The target is an IclR-ED domain-containing protein from Gammaproteobacteria, possibly a single domain of it: MRLSNIEELIEYDGQISVGYMNPVGCVAVANDEHNTLAMLKRRPDESFMDLLKRLDQAIERAVEHEEYIDEINT

The starting binder is an antibody Fv: VH: QITLKESGPTLVKPTQTLTLTCTFSGFSLSTLGVKVSWIRQPPGKALEWLASITRSDTKFYNPSLKSRLTVTKDTSKNQVVLTMTNMDPVDTATYYCARNSISIILYWGQGTLVTVSS VL: DIQMTQSPSSLSTSVGDRVTITCRASQDISNNLAWYQQKPGKAPKLLIYDATKLESGVASRFSGSGSGTDFTFTISSLQPEDVATYFCQQRFTKPKTFGQGTKLEIK

Backbone model:
Amino acid sequence: MRLSNIEELIEYDGQISVGYMNPVGCVAVANDEHNTLAMLKRRPDESFMDLLKRLDQAIERAVEHEEYIDEINT
Amino acid sequence: QITLKESGPTLVKPTQTLTLTCTFSGFSLSTLGVKVSWIRQPPGKALEWLASITRSDTKFYNPSLKSRLTVTKDTSKNQVVLTMTNMDPVDTATYYCARNSISIILYWGQGTLVTVSS
Amino acid sequence: DIQMTQSPSSLSTSVGDRVTITCRASQDISNNLAWYQQKPGKAPKLLIYDATKLESGVASRFSGSGSGTDFTFTISSLQPEDVATYFCQQRFTKPKTFGQGTKLEIK
């Protein structure tokens, strides 16, 4: 399985972060210098690898369609 | 060093089709989040976004002009082409191509003035 | 479409003066606002993004503030090389729209 958008984002000075954010829970965030691309909340029973796959897909939506998934600031 | 340059006719008659070419260097459309956009500025008026194209050939058009616009690319030549049909004197403007990082325009070409008159 | 109303349309002031330009969005755009400088005969250049963040390589005399609908661009001490047209742009939603610009001159 490839996380190609995550790999490319990091190659060109972007970043991801995954961790606990009180009170939201476990979150995954992708950004670069000028853009916040995605902010995901880990679902119940979602594996770590499935969260990363979902983040990779969310990066694609942001970069291709300017559709920014934000599950944290709703 | 990132550069973009617009080329094409500077005078077009009403009803004719305008074709503009953006030739760029210092970046590739193959890179994540890179887009090329076309923007115009009529004399004394605000800039108006026309169209954008992504590395995956996803295309976006200003809804008010969509029926008249076509954007295409040739990644191997570092070129993006805008076609605008049925030109009218109100379409007289300076036309720019620009490089976006997703939603933000980082680099602009110098622009080319296109005059539409009989 | 989101309308961007910019004021003043022109401004003439002296070297060393503080310059303030405003931009108002027709709806809440959070911090999704950029400021550009366009010198005569030149391509536009990005100065400020996300309303307040200075683009790398841009002089610290330039700043931005605001959130929501009301935004301000400031030059703390005007320099001769700052003669240009300044305009805002929202990147909140498509189509991305621009203010009409403020022409800045030195008297």

The site is largely acidic. Target helices carry Glu8, Glu60, Glu64 and His65, along with nonpolar Leu9, Ile59 and Val63. Its loops supply Asp32, Glu33, His34, Asn35 and Glu66, and its strands Leu37 and Tyr68. Numbering runs sequentially along each chain, without an antibody scheme. All structures and binding outcomes here come from computation, not measurement.

## Mutant 1: the light-chain framework

What does light-chain Tyr49 to Thr do? It is predicted to destabilize the complex severely, so the starting design remains the current lead. The tyrosine ring rests against target His34, which a short threonine probably cannot reach. This is only an inference, as the mutant cannot be placed reliably on the target.

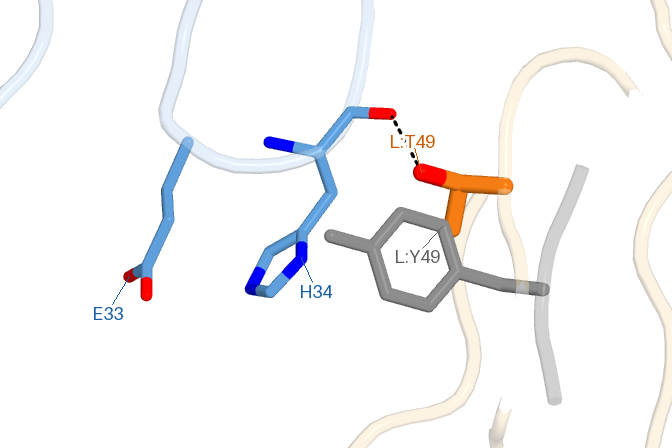
Light-chain Tyr49 to Thr near target Glu33 and His34, with the old side chain gray, the new one orange and target residues blue. Here and below, any dashes link polar atoms that lie close in one sampled model; the description keeps to bonds found in a majority of the models.

## Mutant 2: arginine in CDR-L3

How does light-chain Arg91 to Tyr fare? The modelled interface improves, and this becomes the current lead. Arginine hydrogen-bonds to target Asn35 and the His34 backbone, whereas tyrosine makes no lasting contact. The benefit may be indirect: heavy-chain Ser103 gains a hydrogen bond to target Glu66 and light-chain Glu55 settles against target His34, although light-chain Lys94 loses its bond to the target's His65 backbone.

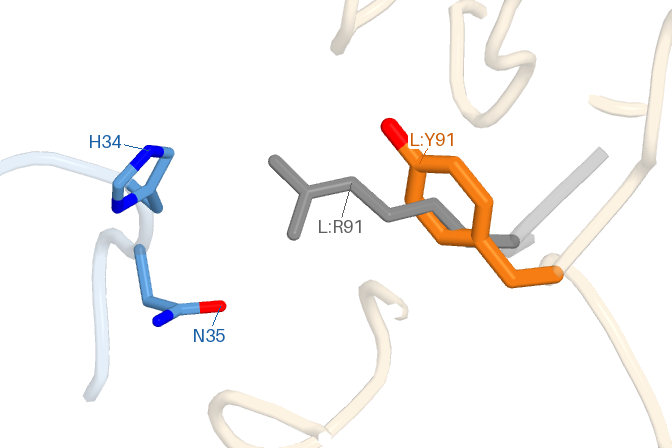
Light-chain Arg91 to Tyr, with target His34 and Asn35.

## Mutant 3: CDR-H2 and the framework

What follows from heavy-chain Thr54 to Tyr and Phe60 to Leu, with light-chain Tyr49 to Pro? The modelled interface deteriorates sharply, and all three are dropped. No dependable structure shows why. Tyrosine may be too large where threonine hydrogen-bonds to target Glu64, and proline removes a side chain that engages target His34 and the Glu33 backbone. The original phenylalanine only grazes the target.

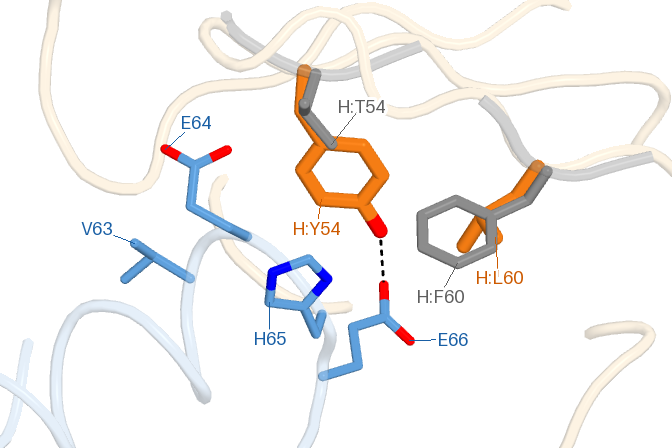
Heavy-chain Thr54 to Tyr and Phe60 to Leu, with target Val63 through Glu66.

## Mutant 4: CDR-H1 and CDR-H3

What about heavy-chain Leu32 to Val, Ser101 to Tyr and Leu106 to Met? Together they are predicted to destabilize the complex greatly, and none is kept. Valine touches target Tyr12 but gives up Leu9. Tyrosine hydrogen-bonds to target Asp32 in place of Asn35, and methionine loses most of leucine's contact with target His34. Looser nonpolar packing is a plausible cause, but no single mutation can be blamed.

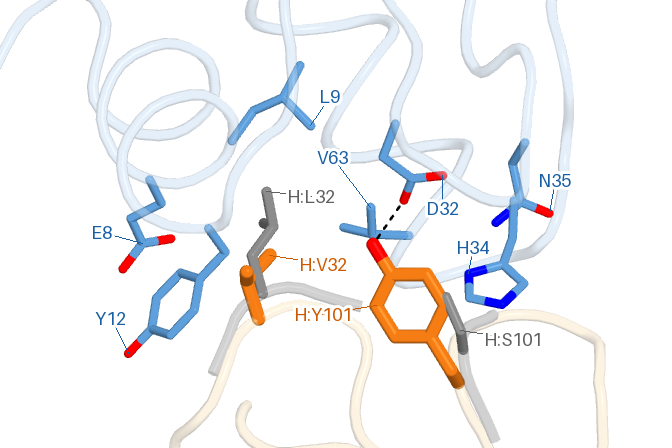
Heavy-chain Leu32 to Val and Ser101 to Tyr, with target residues including Leu9, Tyr12, Asp32 and Asn35.

## Mutant 5: serine in CDR-H2

Does heavy-chain Ser56 to His change anything? Predicted stability is about the same, and the current lead stands. Serine's hydrogen bond to target Glu64 gives way to one with Glu60, while the ring lies against Glu64. The exchange appears roughly even.

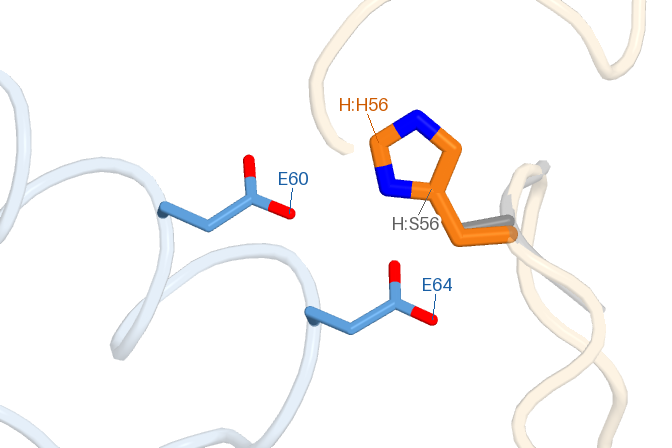
Heavy-chain Ser56 to His, with target Glu60 and Glu64.

## Mutant 6: three loops

How do heavy-chain Gly33 to Phe and Thr54 to Asn combine with light-chain Lys94 to Arg? The modelled interface deteriorates, so they are set aside. Phenylalanine reaches target Leu9, Leu37 and Val63, but heavy-chain Leu32 loses target Leu9, suggesting competition for space. Asparagine keeps the hydrogen bond to target Glu64 without threonine's packing, and arginine preserves the salt bridge to target Glu66.

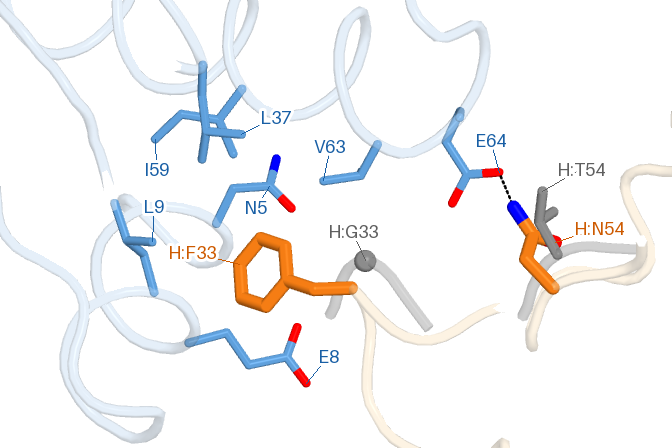
Heavy-chain Gly33 to Phe and Thr54 to Asn, with target residues including Leu9, Leu37, Val63 and Glu64.

## Mutant 7: lysine in CDR-H1

What is the effect of heavy-chain Lys35 to His? The modelled interface holds about level, and lysine stays. Histidine gives up the salt bridge to target Glu66, instead leaning on that residue and hydrogen-bonding to the Val63 backbone. Target Glu64 loses two partners' hydrogen bonds but gains a salt bridge from heavy-chain Arg55, so the changes may cancel.

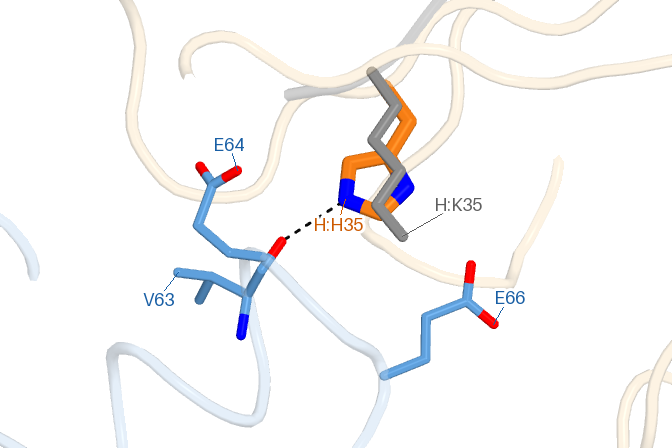
Heavy-chain Lys35 to His, with target Val63, Glu64 and Glu66.

## Mutant 8: CDR-H2 and CDR-L1

What comes of heavy-chain Thr54 to Ser and Thr58 to Val, with light-chain Asn32 to Lys? They are predicted to stabilize the complex, and all three enter the current lead. Serine retains the hydrogen bond to target Glu64, while valine trades its predecessor's bond for packing against Glu64 and His65. Light-chain position 32 has no persistent contact before or after, though a positive charge may suit the acidic site. Their separate contributions are unresolved.

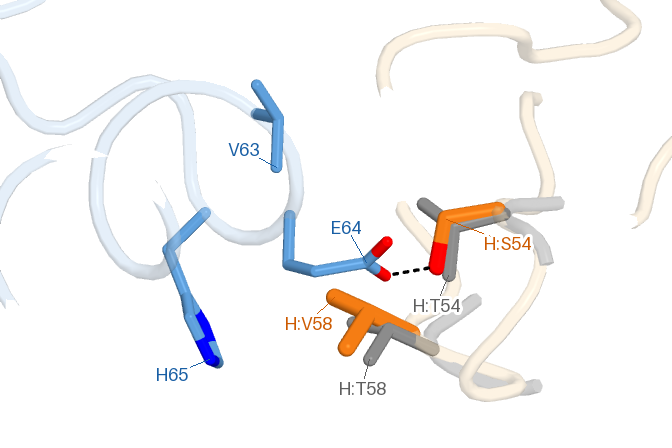
Heavy-chain Thr58 to Val and Thr54 to Ser, with target Val63, Glu64 and His65.

## Mutant 9: arginine in CDR-H2

How does the complex respond to heavy-chain Arg55 to Gly? The modelled interface deteriorates, and arginine is retained. Its salt bridges to target Glu8 and Glu64 disappear, as does the backbone hydrogen bond from heavy-chain Leu32 to target Glu8. A long, positive side chain seems to anchor this region.

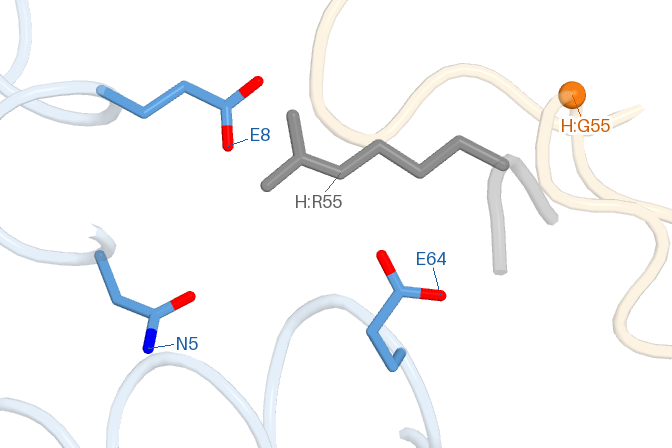
Heavy-chain Arg55 to Gly, with target Asn5, Glu8 and Glu64.

## Mutant 10: leucine in the framework

What happens with light-chain Tyr49 to Leu? It is predicted to destabilize the complex and is not adopted. Leucine still meets target His34 but lacks the hydroxyl to bond with the Glu33 backbone, a role that passes to light-chain Lys53. The retained packing may explain why the cost is milder than with threonine.

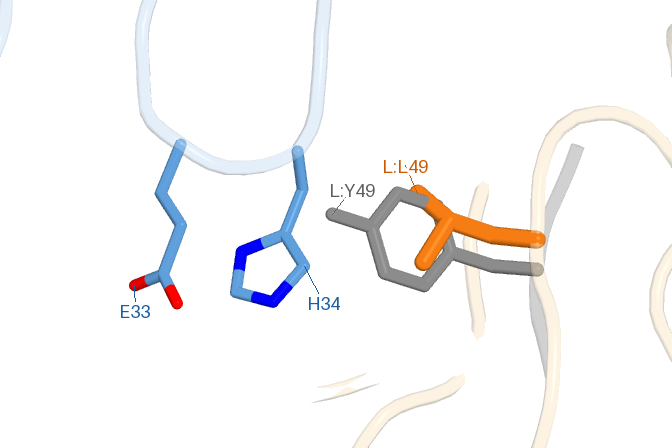
Light-chain Tyr49 to Leu, with target Glu33 and His34.

## Mutant 11: valine in CDR-H2

Where does heavy-chain Val58 to Asp take the design? The modelled interface deteriorates, so valine stays. Packing against target Glu64 and His65 is replaced by a negative charge close to Glu64, and the two carboxylates probably repel each other.

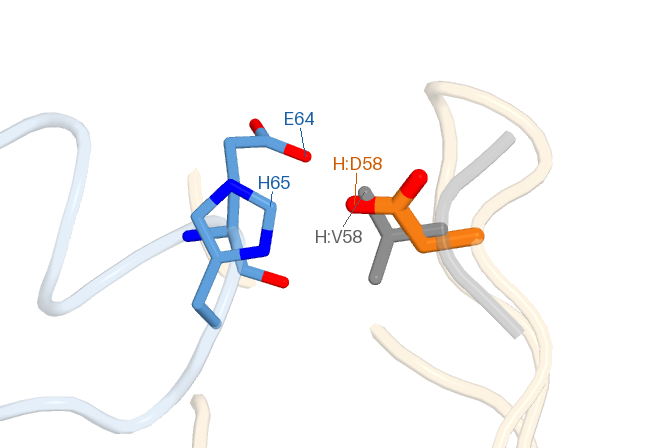
Heavy-chain Val58 to Asp, with target Glu64 and His65.

## Mutant 12: two serines and a lysine

What if heavy-chain Ser56 to Arg and Ser103 to Thr accompany light-chain Lys32 to Asn? The set is predicted to destabilize the complex and is discarded. Arginine adds a salt bridge to target Glu60, threonine presses against target Glu66, and asparagine, like lysine, finds no stable partner. Meanwhile, heavy-chain Lys35 loses its hydrogen bond to the target's Glu64 backbone. New contacts alone do not ensure a better prediction.

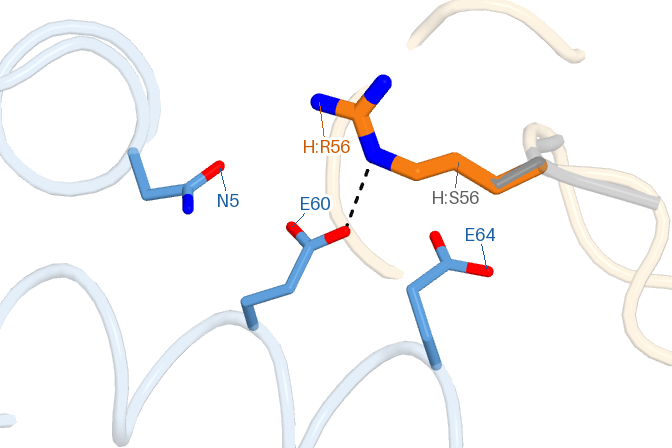
Heavy-chain Ser56 to Arg, with target Asn5, Glu60 and Glu64.

## Mutant 13: serine in CDR-H1

What does heavy-chain Ser30 to Asn bring? Predicted stability is essentially unchanged, and serine remains. Both side chains merely brush target Glu8, which suggests a tolerant position at the rim.

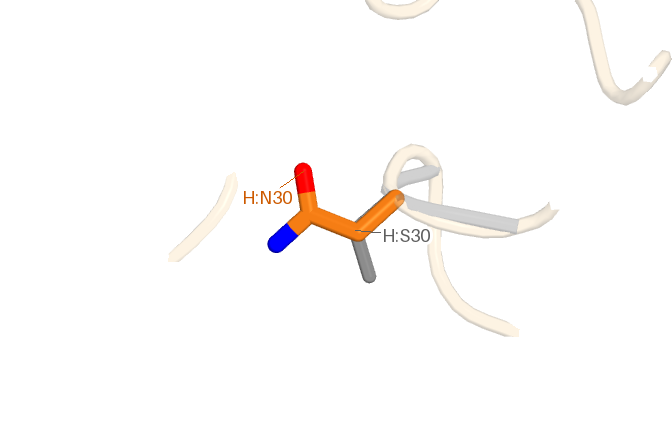
Heavy-chain Ser30 to Asn, with no target residue near enough to draw.

## Mutant 14: serine in CDR-H3

How does heavy-chain Ser103 to Thr behave alone? The modelled interface deteriorates severely, leaving the current lead in place. Serine only skims target Glu66 and Tyr68. Threonine sits against Glu66, while heavy-chain Ile102 loses that contact and heavy-chain Lys35 again loses its bond to the target backbone. The extra methyl group may crowd its neighbours, an effect that the other mutations in mutant 12 perhaps partly offset.

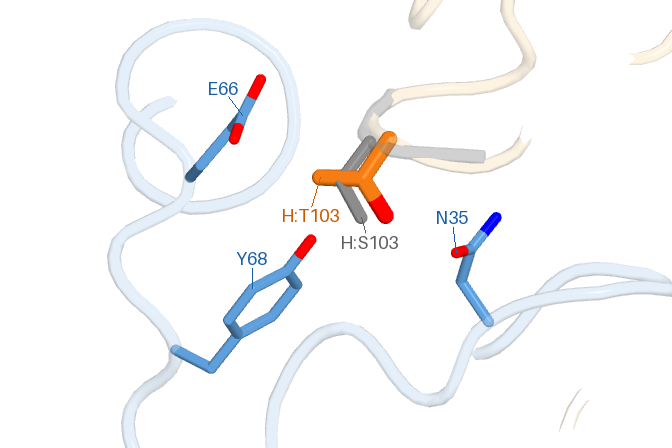
Heavy-chain Ser103 to Thr, with target Asn35, Glu66 and Tyr68.

## Mutant 15: CDR-H1 and CDR-H2

What results from heavy-chain Ser30 to Thr, Gly33 to Ala and Arg55 to Lys? The modelled interface is about as good as before, and none is carried forward. Threonine stays peripheral, alanine fits against target Val63, and lysine keeps the salt bridge to target Glu8 but not Glu64. Retaining the charge may be why this set fares better than glycine at heavy-chain position 55.

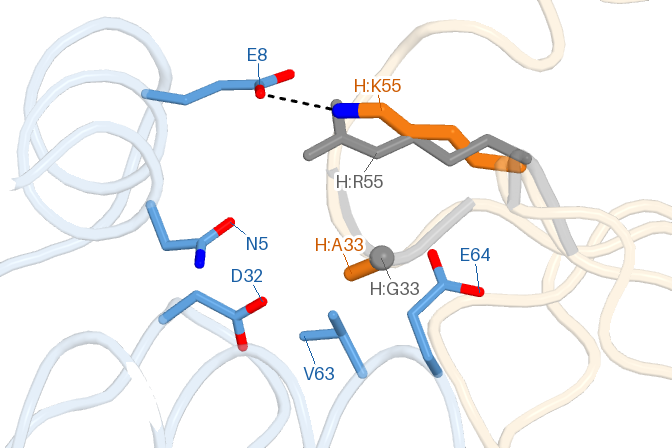
Heavy-chain Arg55 to Lys and Gly33 to Ala, with target residues including Glu8, Val63 and Glu64.

## Mutant 16: lysine in CDR-L3

How does light-chain Lys96 to Pro turn out? It is predicted to stabilize the complex and joins the current lead. The contacts do not explain this: a salt bridge to target Glu66 is lost, and proline makes no consistent contact. Its ring might hold the loop in a useful shape, but that is conjecture.

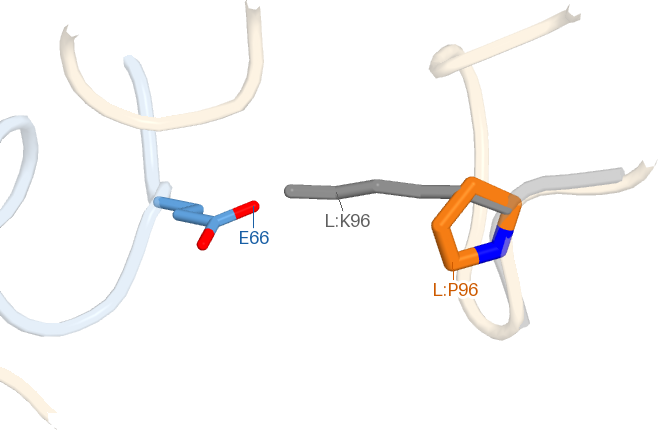
Light-chain Lys96 to Pro, with target Glu66.

## Mutant 17: loops on both chains

What do heavy-chain Ser54 to Tyr and Ile102 to Thr do alongside light-chain Glu55 to Gln? They are predicted to destabilize the complex heavily and are rejected. With no trustworthy structure, only the old contacts offer clues. Serine hydrogen-bonds to target Glu64, isoleucine lies against target Asn35, Val63 and Glu66, and glutamate hydrogen-bonds to target His34. Added bulk, lost nonpolar surface or the missing charge could each contribute.

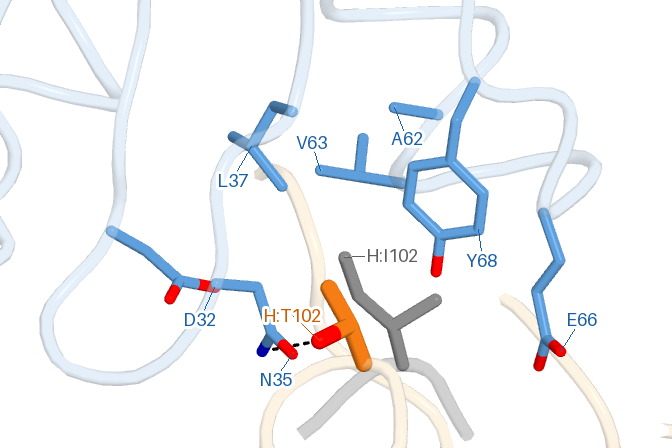
Heavy-chain Ile102 to Thr, with target residues including Asn35, Val63 and Glu66.

## What this target wants

The best design overall is mutant 16: VH: QITLKESGPTLVKPTQTLTLTCTFSGFSLSTLGVKVSWIRQPPGKALEWLASISRSDVKFYNPSLKSRLTVTKDTSKNQVVLTMTNMDPVDTATYYCARNSISIILYWGQGTLVTVSS VL: DIQMTQSPSSLSTSVGDRVTITCRASQDISNKLAWYQQKPGKAPKLLIYDATKLESGVASRFSGSGSGTDFTFTISSLQPEDVATYFCQQYFTKPPTFGQGTKLEIK

It carries heavy-chain Thr54 to Ser and Thr58 to Val, plus light-chain Asn32 to Lys, Arg91 to Tyr and Lys96 to Pro. Its interface is modelled with confidence and is greatly improved over the start.

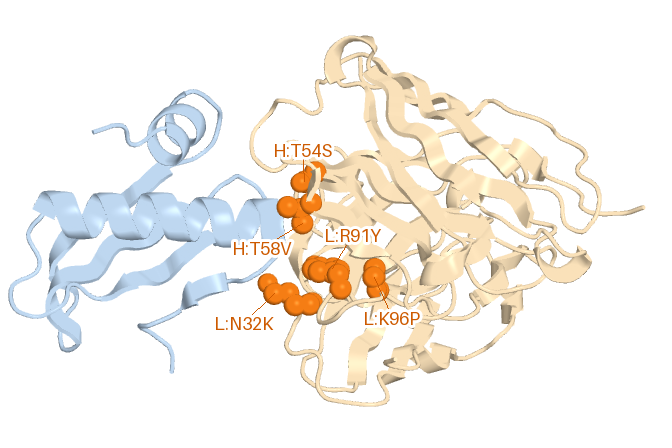
The final complex, with the target pale blue, the binder pale orange and side chains that differ from the start as orange spheres.

The predictions favor positive side chains facing the target's glutamates: heavy-chain Arg55 for Glu8 and Glu64, and heavy-chain Lys35 and light-chain Lys94 for Glu66. Not every charge is needed, since histidine is tolerated at heavy-chain position 35, and light-chain positions 91 and 96 do better as tyrosine and proline.

They also favor nonpolar packing, with heavy-chain Leu32 against target Leu9, Ile59 and Val63, heavy-chain Ile102 against target Val63, and heavy-chain Val58 and Phe60 against target His65. Target His34 is enclosed by heavy-chain Ile104 and Leu106 and the aromatic light-chain Tyr49, with a hydrogen bond from light-chain Glu55. The small heavy-chain Ser54 and Ser101 supply hydrogen bonds to target Glu64 and Asn35, respectively.

In the heavy chain, the predictions argue against an acid at position 58, glycine at 55 and even the modest growth to threonine at 103. Large rings at heavy-chain positions 33, 54 and 101 are suspect, though seen only in combinations. In the light chain, they favor leaving Tyr49 in place.